Side-chain replacements in a minibinder against an Arm DNA-binding domain-containing protein

The target was an Arm DNA-binding domain-containing protein from Pseudomonadota.

Target sequence, possibly a single domain of the protein: MRLTDIAVKNAKPSEKPTKISDGKGLYLLVHPNGSKYWQAAYRFDGKQKVYSIGTYPAVSLAEARTSLLEMKSLLASGIDPLQQKRL

Starting binder sequence: QRRLSARERRRLRRIKRQAVRQVRRERRRRGGSDEDEDTMLFTNIIYSLAPDASPEELMLIPELVFEELN

Structure prediction before any mutation:
Amino acid sequence: MRLTDIAVKNAKPSEKPTKISDGKGLYLLVHPNGSKYWQAAYRFDGKQKVYSIGTYPAVSLAEARTSLLEMKSLLASGIDPLQQKRL
Amino acid sequence: QRRLSARERRRLRRIKRQAVRQVRRERRRRGGSDEDEDTMLFTNIIYSLAPDASPEELMLIPELVFEELN
Repeated sequence: MRLTDIAVKNAKPSEKPTKISDGKGLYLLVHPNGSKYWQAAYRFDGKQKVYSIGTYPAVSLAEARTSLLEMKSLLASGIDPLQQKRL
Repeated sequence: QRRLSARERRRLRRIKRQAVRQVRRERRRRGGSDEDEDTMLFTNIIYSLAPDASPEELMLIPELVFEELN
């Protein structure tokens, strides 16, 4: 089930961090302190990895989805998005 | 591009090491690994160890921790 702008805005913190999926590896991480982060799980070279996109609301749901597509384009080209992001 | 000072890099390494240690301890306790549980665990540990961490640190530390764990 994909997220909506309203669901992202209204996501509530709990005692533990919670992960709310948007699909295709993209999720909103809701921290107990109320902070919300966009992260994407992916695989590279047989290893599972996590890519941090940014924080909500500085990065909107639409922007997070665009960033996910850019990340996946790098993967399709054989480039690890984390290596590209760093240096 | 992200650039961190030497002091910031030292802080990140310390937090990462502590988080990795605690996740590995929990993996041993439960007899295995689970990507979602590990993510929730090290996120909570990072928050507890660095409640004043900047947004950049909070975004970077999970990436580093997960790379070392896997």

Every structure and binding outcome described here was predicted by computation, and none was measured.

1. The replacement p.Phe66His gave a predicted loss against the starting design and was dropped. In binder helix 3, Phe66 had rested against target Gln48, Lys49 and Val50. The variant could not be placed reliably, but the smaller, more polar histidine may have covered this strand less well.

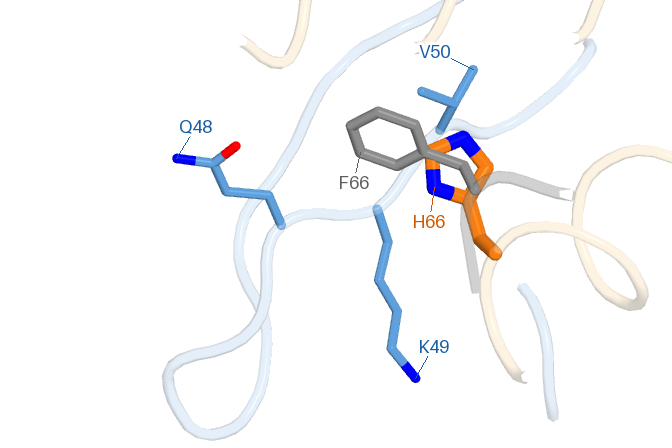
Close-up of p.Phe66His, with the old side chain in gray, the new one in orange and target Gln48, Lys49 and Val50 in blue. Only one of the repeated predictions is pictured each time, with dashes for its possible hydrogen bonds; the text follows the consensus of the predictions, so the two can differ.

2. The combination p.Asp36Gly/p.Leu58Glu/p.Glu63Asp/p.Asn70His was discarded after a predicted loss. Binder Asp36 had formed a salt bridge with target Lys19, binder Leu58 had met target Tyr37, and binder Glu63 had paired with target Lys85 and Arg86. Any of these interactions may have suffered, but the new binding mode was uncertain and no replacement could be singled out.

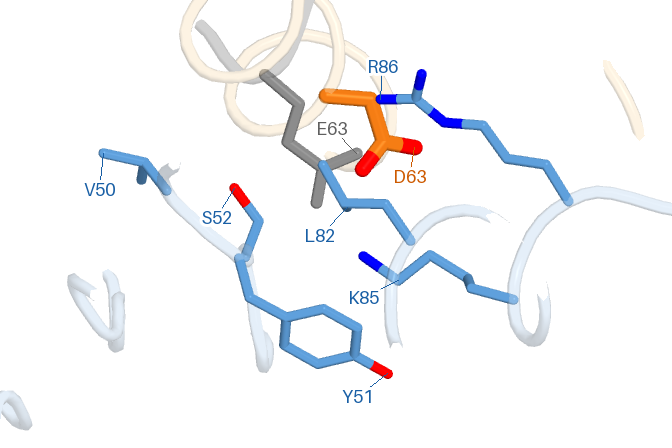
The p.Glu63Asp site near target Ser52, Leu82, Lys85 and Arg86, with the variant superimposed on the earlier pose.

3. With p.Thr39Ile came a predicted gain, and the variant became the best design so far. In binder helix 2, threonine had only grazed target Tyr27, whereas isoleucine lay against both Tyr27 and Lys19. The larger, nonpolar side chain probably suited the aromatic ring and the hydrocarbon stem of the lysine.

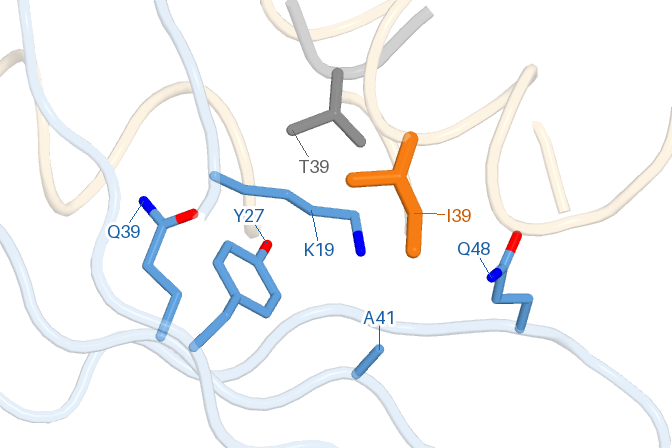
View of p.Thr39Ile with target Lys19, Tyr27 and Gln39.

4. Adding p.Glu35Asp/p.Asp38Thr/p.Ser48Lys/p.Leu58Phe produced a predicted gain, and all four replacements were carried forward. Binder Phe58 kept the leucine's contacts with target His31 and Tyr37 and also reached Leu29. Binder Asp35 preserved the salt bridge to target Arg43, while binder Thr38 and Lys48 made no persistent contact. The broader ring may have helped, although its contribution was not isolated.

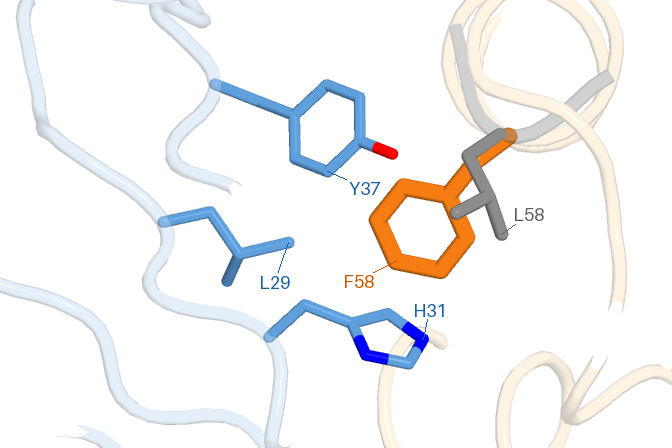
The replacement p.Leu58Phe beside target Leu29, His31 and Tyr37.

5. The replacement p.Lys16Ala yielded a predicted gain and joined the best design so far. Neither side chain at this position in binder helix 1 engaged the target consistently, so the contacts did not explain the result.

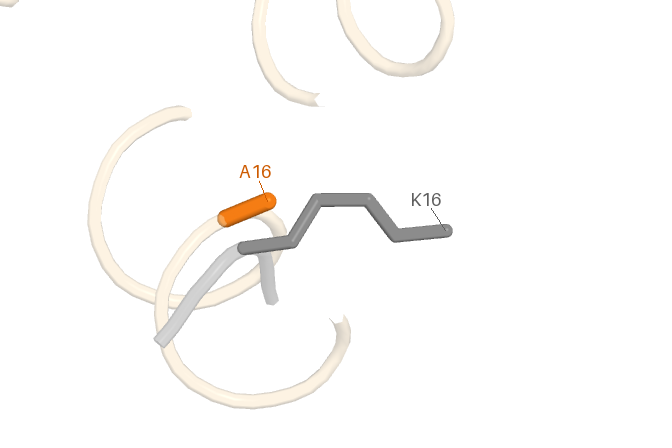
The p.Lys16Ala site, with no target residue near enough to be drawn.

6. A trial of p.Thr43Asn/p.Phe58Leu/p.Pro62Gln/p.Phe66Met ended in a large predicted loss, and the set was rejected. Binder residues 43, 58 and 66 lost contact with target Pro17, Leu29 and Gln48, respectively. New contacts, including binder Gln62 with target Val50 and binder Met66 with target Leu82, apparently did not compensate. The cost could not be divided among the four replacements.

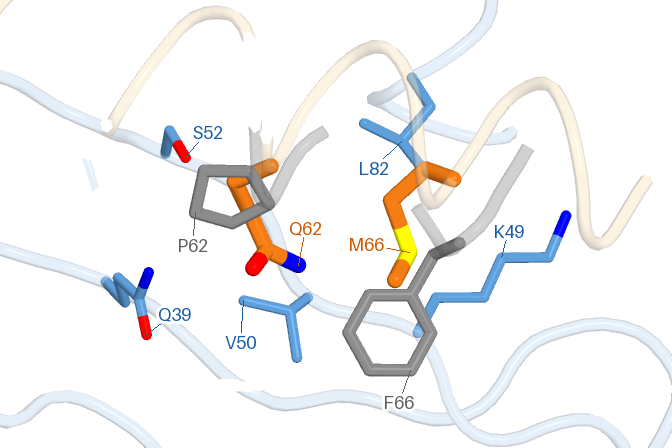
View of p.Pro62Gln/p.Phe66Met near target Lys49, Val50 and Leu82, with the old binder superimposed on the new pose.

7. The pair p.Leu60Arg/p.Glu67Arg left predicted binding about the same and was not retained. Both arginines reached target Leu87, and binder Arg67 hydrogen-bonded to the target backbone at Leu82 and Lys85. However, target Arg86 lost its salt bridges to binder Glu63 and Glu67, so the new and lost interactions may have offset each other.

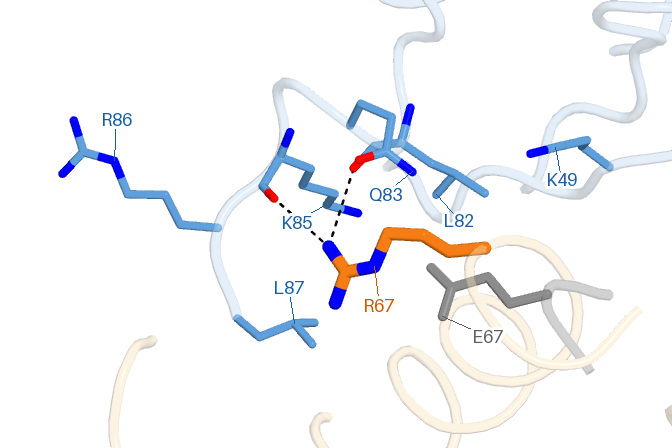
Close-up of p.Glu67Arg with target Leu82, Lys85, Arg86 and Leu87.

8. For p.Asp35Phe/p.Met40Leu/p.Leu60Gly/p.Glu67Phe, the outcome was a large predicted loss, and none was kept. Binder Phe35 spread over target Ala41, Gln48, Lys49 and Val50, but the salt bridges to target Arg43 and Arg86 disappeared. Binder Leu40 also lacked the methionine's contact with target Leu29. Lost charge pairing was one plausible cause, and glycine could also have destabilized binder helix 3.

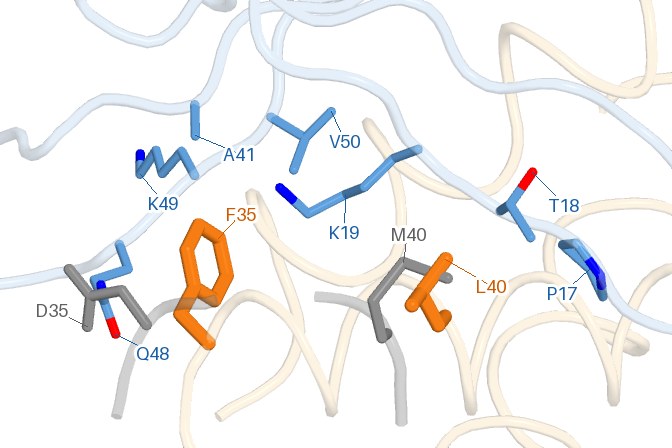
The replacements p.Asp35Phe/p.Met40Leu among target Thr18, Lys19, Ala41, Gln48 and Val50.

9. On its own, p.Glu67Asn was neutral in the prediction and was not adopted. Asparagine exchanged the salt bridge with target Arg86 for contact with target Leu82. That bridge therefore seemed dispensable, perhaps because binder Glu63 still paired with the same arginine.

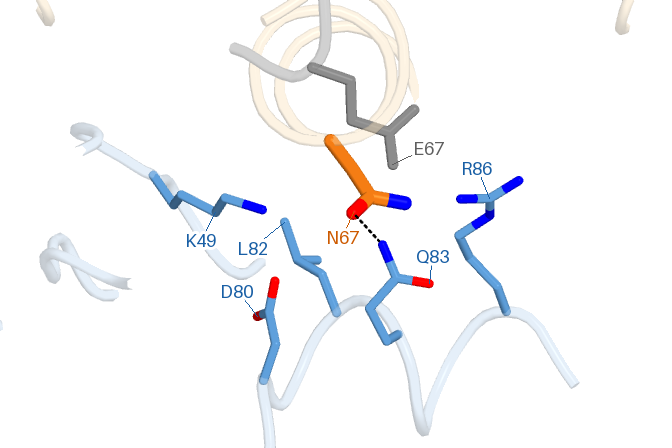
The p.Glu67Asn site with target Asp80, Leu82 and Arg86.

10. Introducing p.Ile39Tyr/p.Leu60Asp caused a large predicted loss, leaving the best design so far unchanged. Binder Tyr39 gained a hydrogen bond to target Gln39 but gave up the isoleucine's contact with target Tyr27, and binder Asp60 found no lasting partner. Tyrosine may have been too bulky for the site, though its effect could not be separated from that of the aspartate.

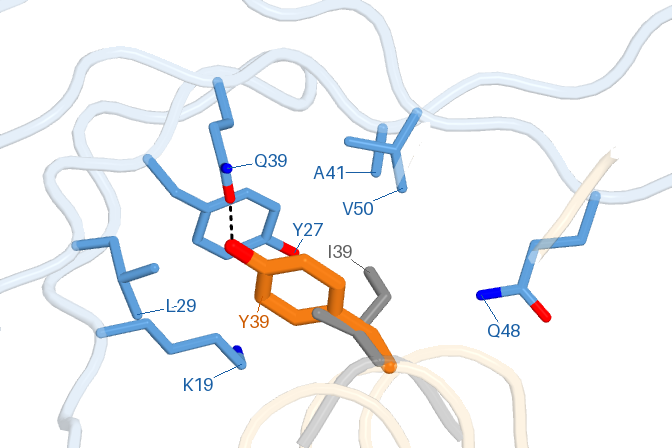
View of p.Ile39Tyr with target Lys19, Tyr27, Gln39 and Val50.

11. The replacement p.Thr38Asp, a return to the starting residue, brought a predicted loss, so threonine stayed. Both side chains only brushed target Gln48, and the contacts offered no explanation.

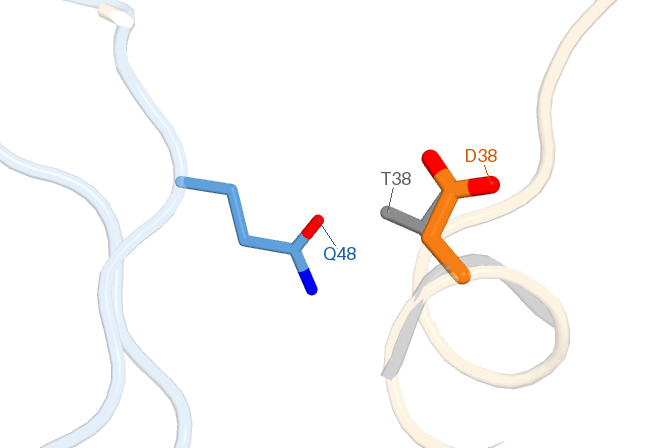
Close-up of p.Thr38Asp beside target Gln48.

12. Together, p.Asn44Asp/p.Pro51Met/p.Glu63Ala/p.Phe66Met led to a large predicted loss and were discarded. Binder Ala63 could not reproduce the glutamate's hydrogen bond to the backbone of target Ser52 or its salt bridges to target Lys85 and Arg86. Of the phenylalanine's partners, binder Met66 kept only target Lys49. The binder also shifted, so that its Asp44 and Asp36 took over the pairing with target Lys19 and Arg43, respectively. No single cause could be assigned.

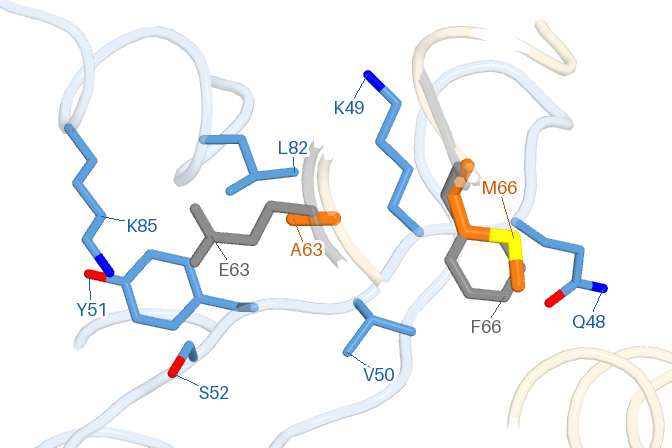
The replacements p.Glu63Ala/p.Phe66Met near target Lys49, Val50, Ser52 and Lys85.

13. Tested alone, p.Asp35Tyr gave a large predicted loss and was rejected. Tyrosine lay against target Ala41 and Gln48 and hydrogen-bonded to the target backbone at Tyr42 and Lys49, but the salt bridge to target Arg43 was gone. In agreement with trial 8, this suggested that a negative charge at binder position 35 was worth more than added aromatic surface.

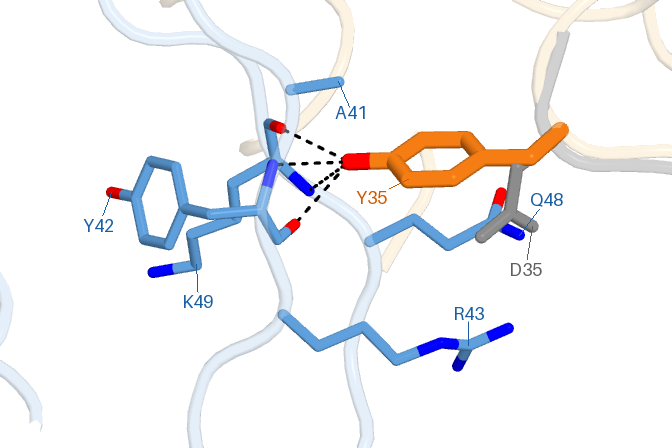
The p.Asp35Tyr site with target Ala41, Tyr42, Arg43, Gln48 and Lys49.

14. The pair p.Ile39Leu/p.Glu63Ala resulted in a large predicted loss and was set aside. Binder Leu39 still met target Lys19 and Tyr27 but no longer Val50. Binder Ala63 retained contact with target Leu82 while losing the polar links to Ser52, Lys85 and Arg86. Their removal was a likely contributor, as in trial 12, although the alanine was never tested alone.

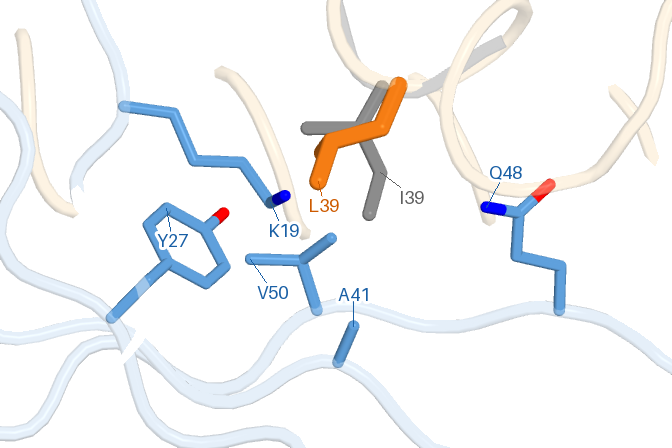
View of p.Ile39Leu with target Lys19, Tyr27 and Val50.

15. At the binder's C-terminus, p.Asn70Val incurred a large predicted loss, and asparagine was retained. It had leaned on target Lys47, whereas valine had no stable contact. Elsewhere, binder Ile39 traded target Lys19 for Gln48. A polar residue may suit this end better, but these modest changes did not readily explain the size of the loss.

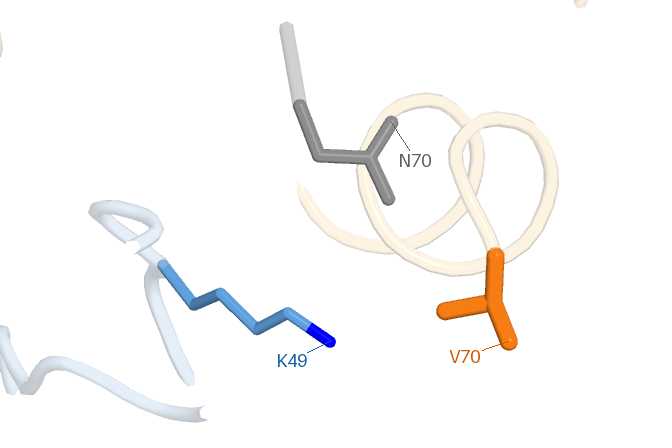
The p.Asn70Val site near target Lys49, with the old binder overlaid on the new pose.

16. Combining p.Phe42Val/p.Leu60Glu gave a predicted gain, and both entered the best design so far. Binder Leu60 had scarcely reached target Arg86, but Glu60 formed a salt bridge with it, taking over from binder Glu67. Neither residue at binder position 42 made sustained contact. Position 60 may have presented an acid to the arginine more favorably, although a contribution from the valine could not be excluded.

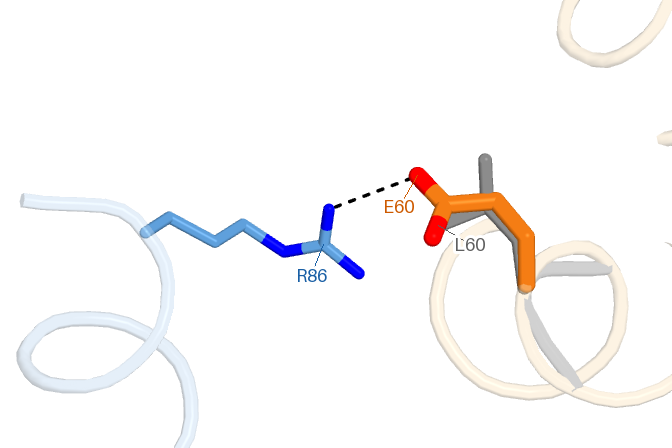
Close-up of p.Leu60Glu with target Arg86.

17. After p.Phe58Lys, predicted binding was essentially unchanged, and phenylalanine was kept. Lysine maintained contact with target His31 and Tyr37 but not Leu29. Its long hydrocarbon stem could presumably lie along those rings, implying that an aromatic residue was not essential here.

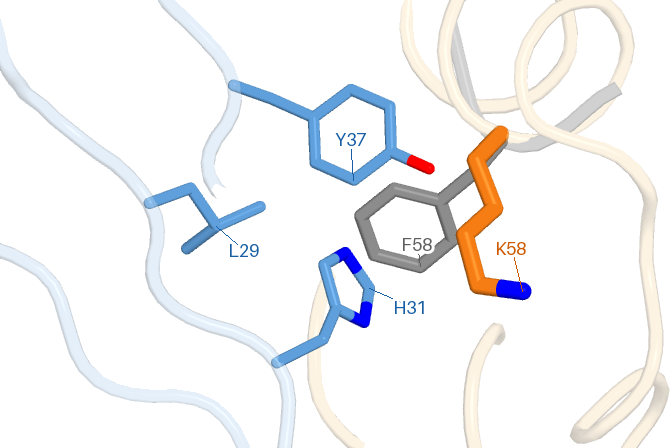
The replacement p.Phe58Lys beside target Leu29, His31 and Tyr37.

18. The replacement p.Arg2Lys made no appreciable difference to the prediction and was not carried forward. It conserved the positive charge near the binder's N-terminus, where neither residue held a lasting contact with the target.

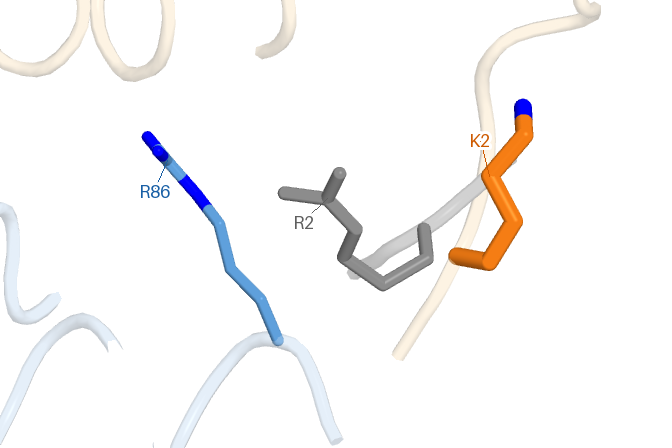
View of p.Arg2Lys with target Arg86.

19. With p.Asn44Glu there was neither a clear predicted gain nor a loss, and the best design so far stood. Both side chains merely skimmed target Lys16 and Pro17, and the added charge formed no salt bridge with the lysine.

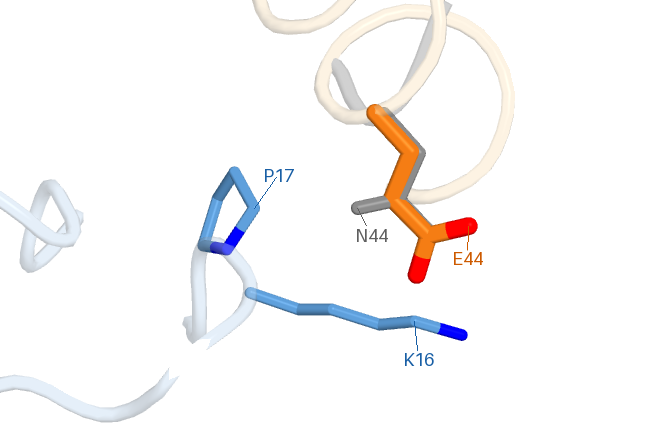
The p.Asn44Glu site beside target Lys16 and Pro17.

The best design overall emerged from trial 16 and showed a large predicted gain over the start, with a confidently modelled interface. It carried p.Lys16Ala/p.Glu35Asp/p.Asp38Thr/p.Thr39Ile/p.Phe42Val/p.Ser48Lys/p.Leu58Phe/p.Leu60Glu.

Final binder sequence: QRRLSARERRRLRRIARQAVRQVRRERRRRGGSDDDETIMLVTNIIYKLAPDASPEEFMEIPELVFEELN

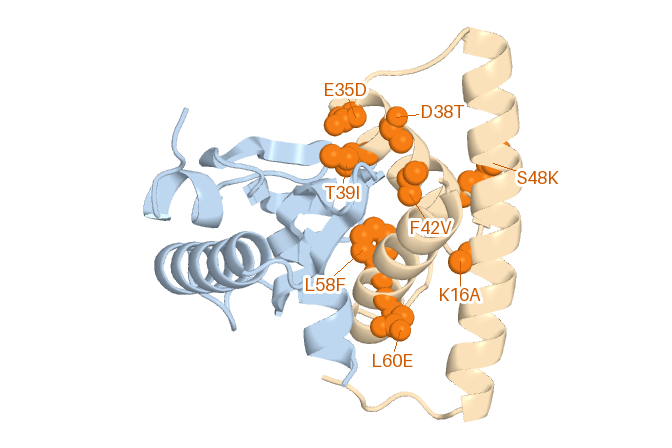
The whole final complex, with the target in pale blue, the binder in pale orange and side chains that differ from the start as orange spheres.

The predictions favored a binder that laid mostly nonpolar side chains from helices 2 and 3 across the target's strands and adjoining loops. Binder position 39 was best served by isoleucine, against target Lys19 and Tyr27. Binder Met40, Thr43 and Tyr47 covered the surface around target Pro17, Leu29 and His31, while binder Pro55, Phe58 and Met59 gathered around target Tyr37, with lysine also tolerated at 58. Phenylalanine was preferred at binder position 66, along target Gln48 to Val50.

Around this surface, the predictions favored acidic side chains facing the target's basic ones: binder Asp35 with target Arg43, binder Asp36 with target Lys19, binder Glu60 with target Arg86, and binder Glu63 with target Lys85 and Arg86 as well as the Ser52 backbone. Binder position 67 was more permissive. Single replacements argued against tyrosine at binder position 35, aspartate at 38, histidine at 66 and valine at 70. Combined replacements argued, less directly, against tyrosine at 39, methionine at 66 and shortening Glu63. Extra contacts did not ensure a predicted gain, particularly when they came at the expense of the charge pair at binder position 35.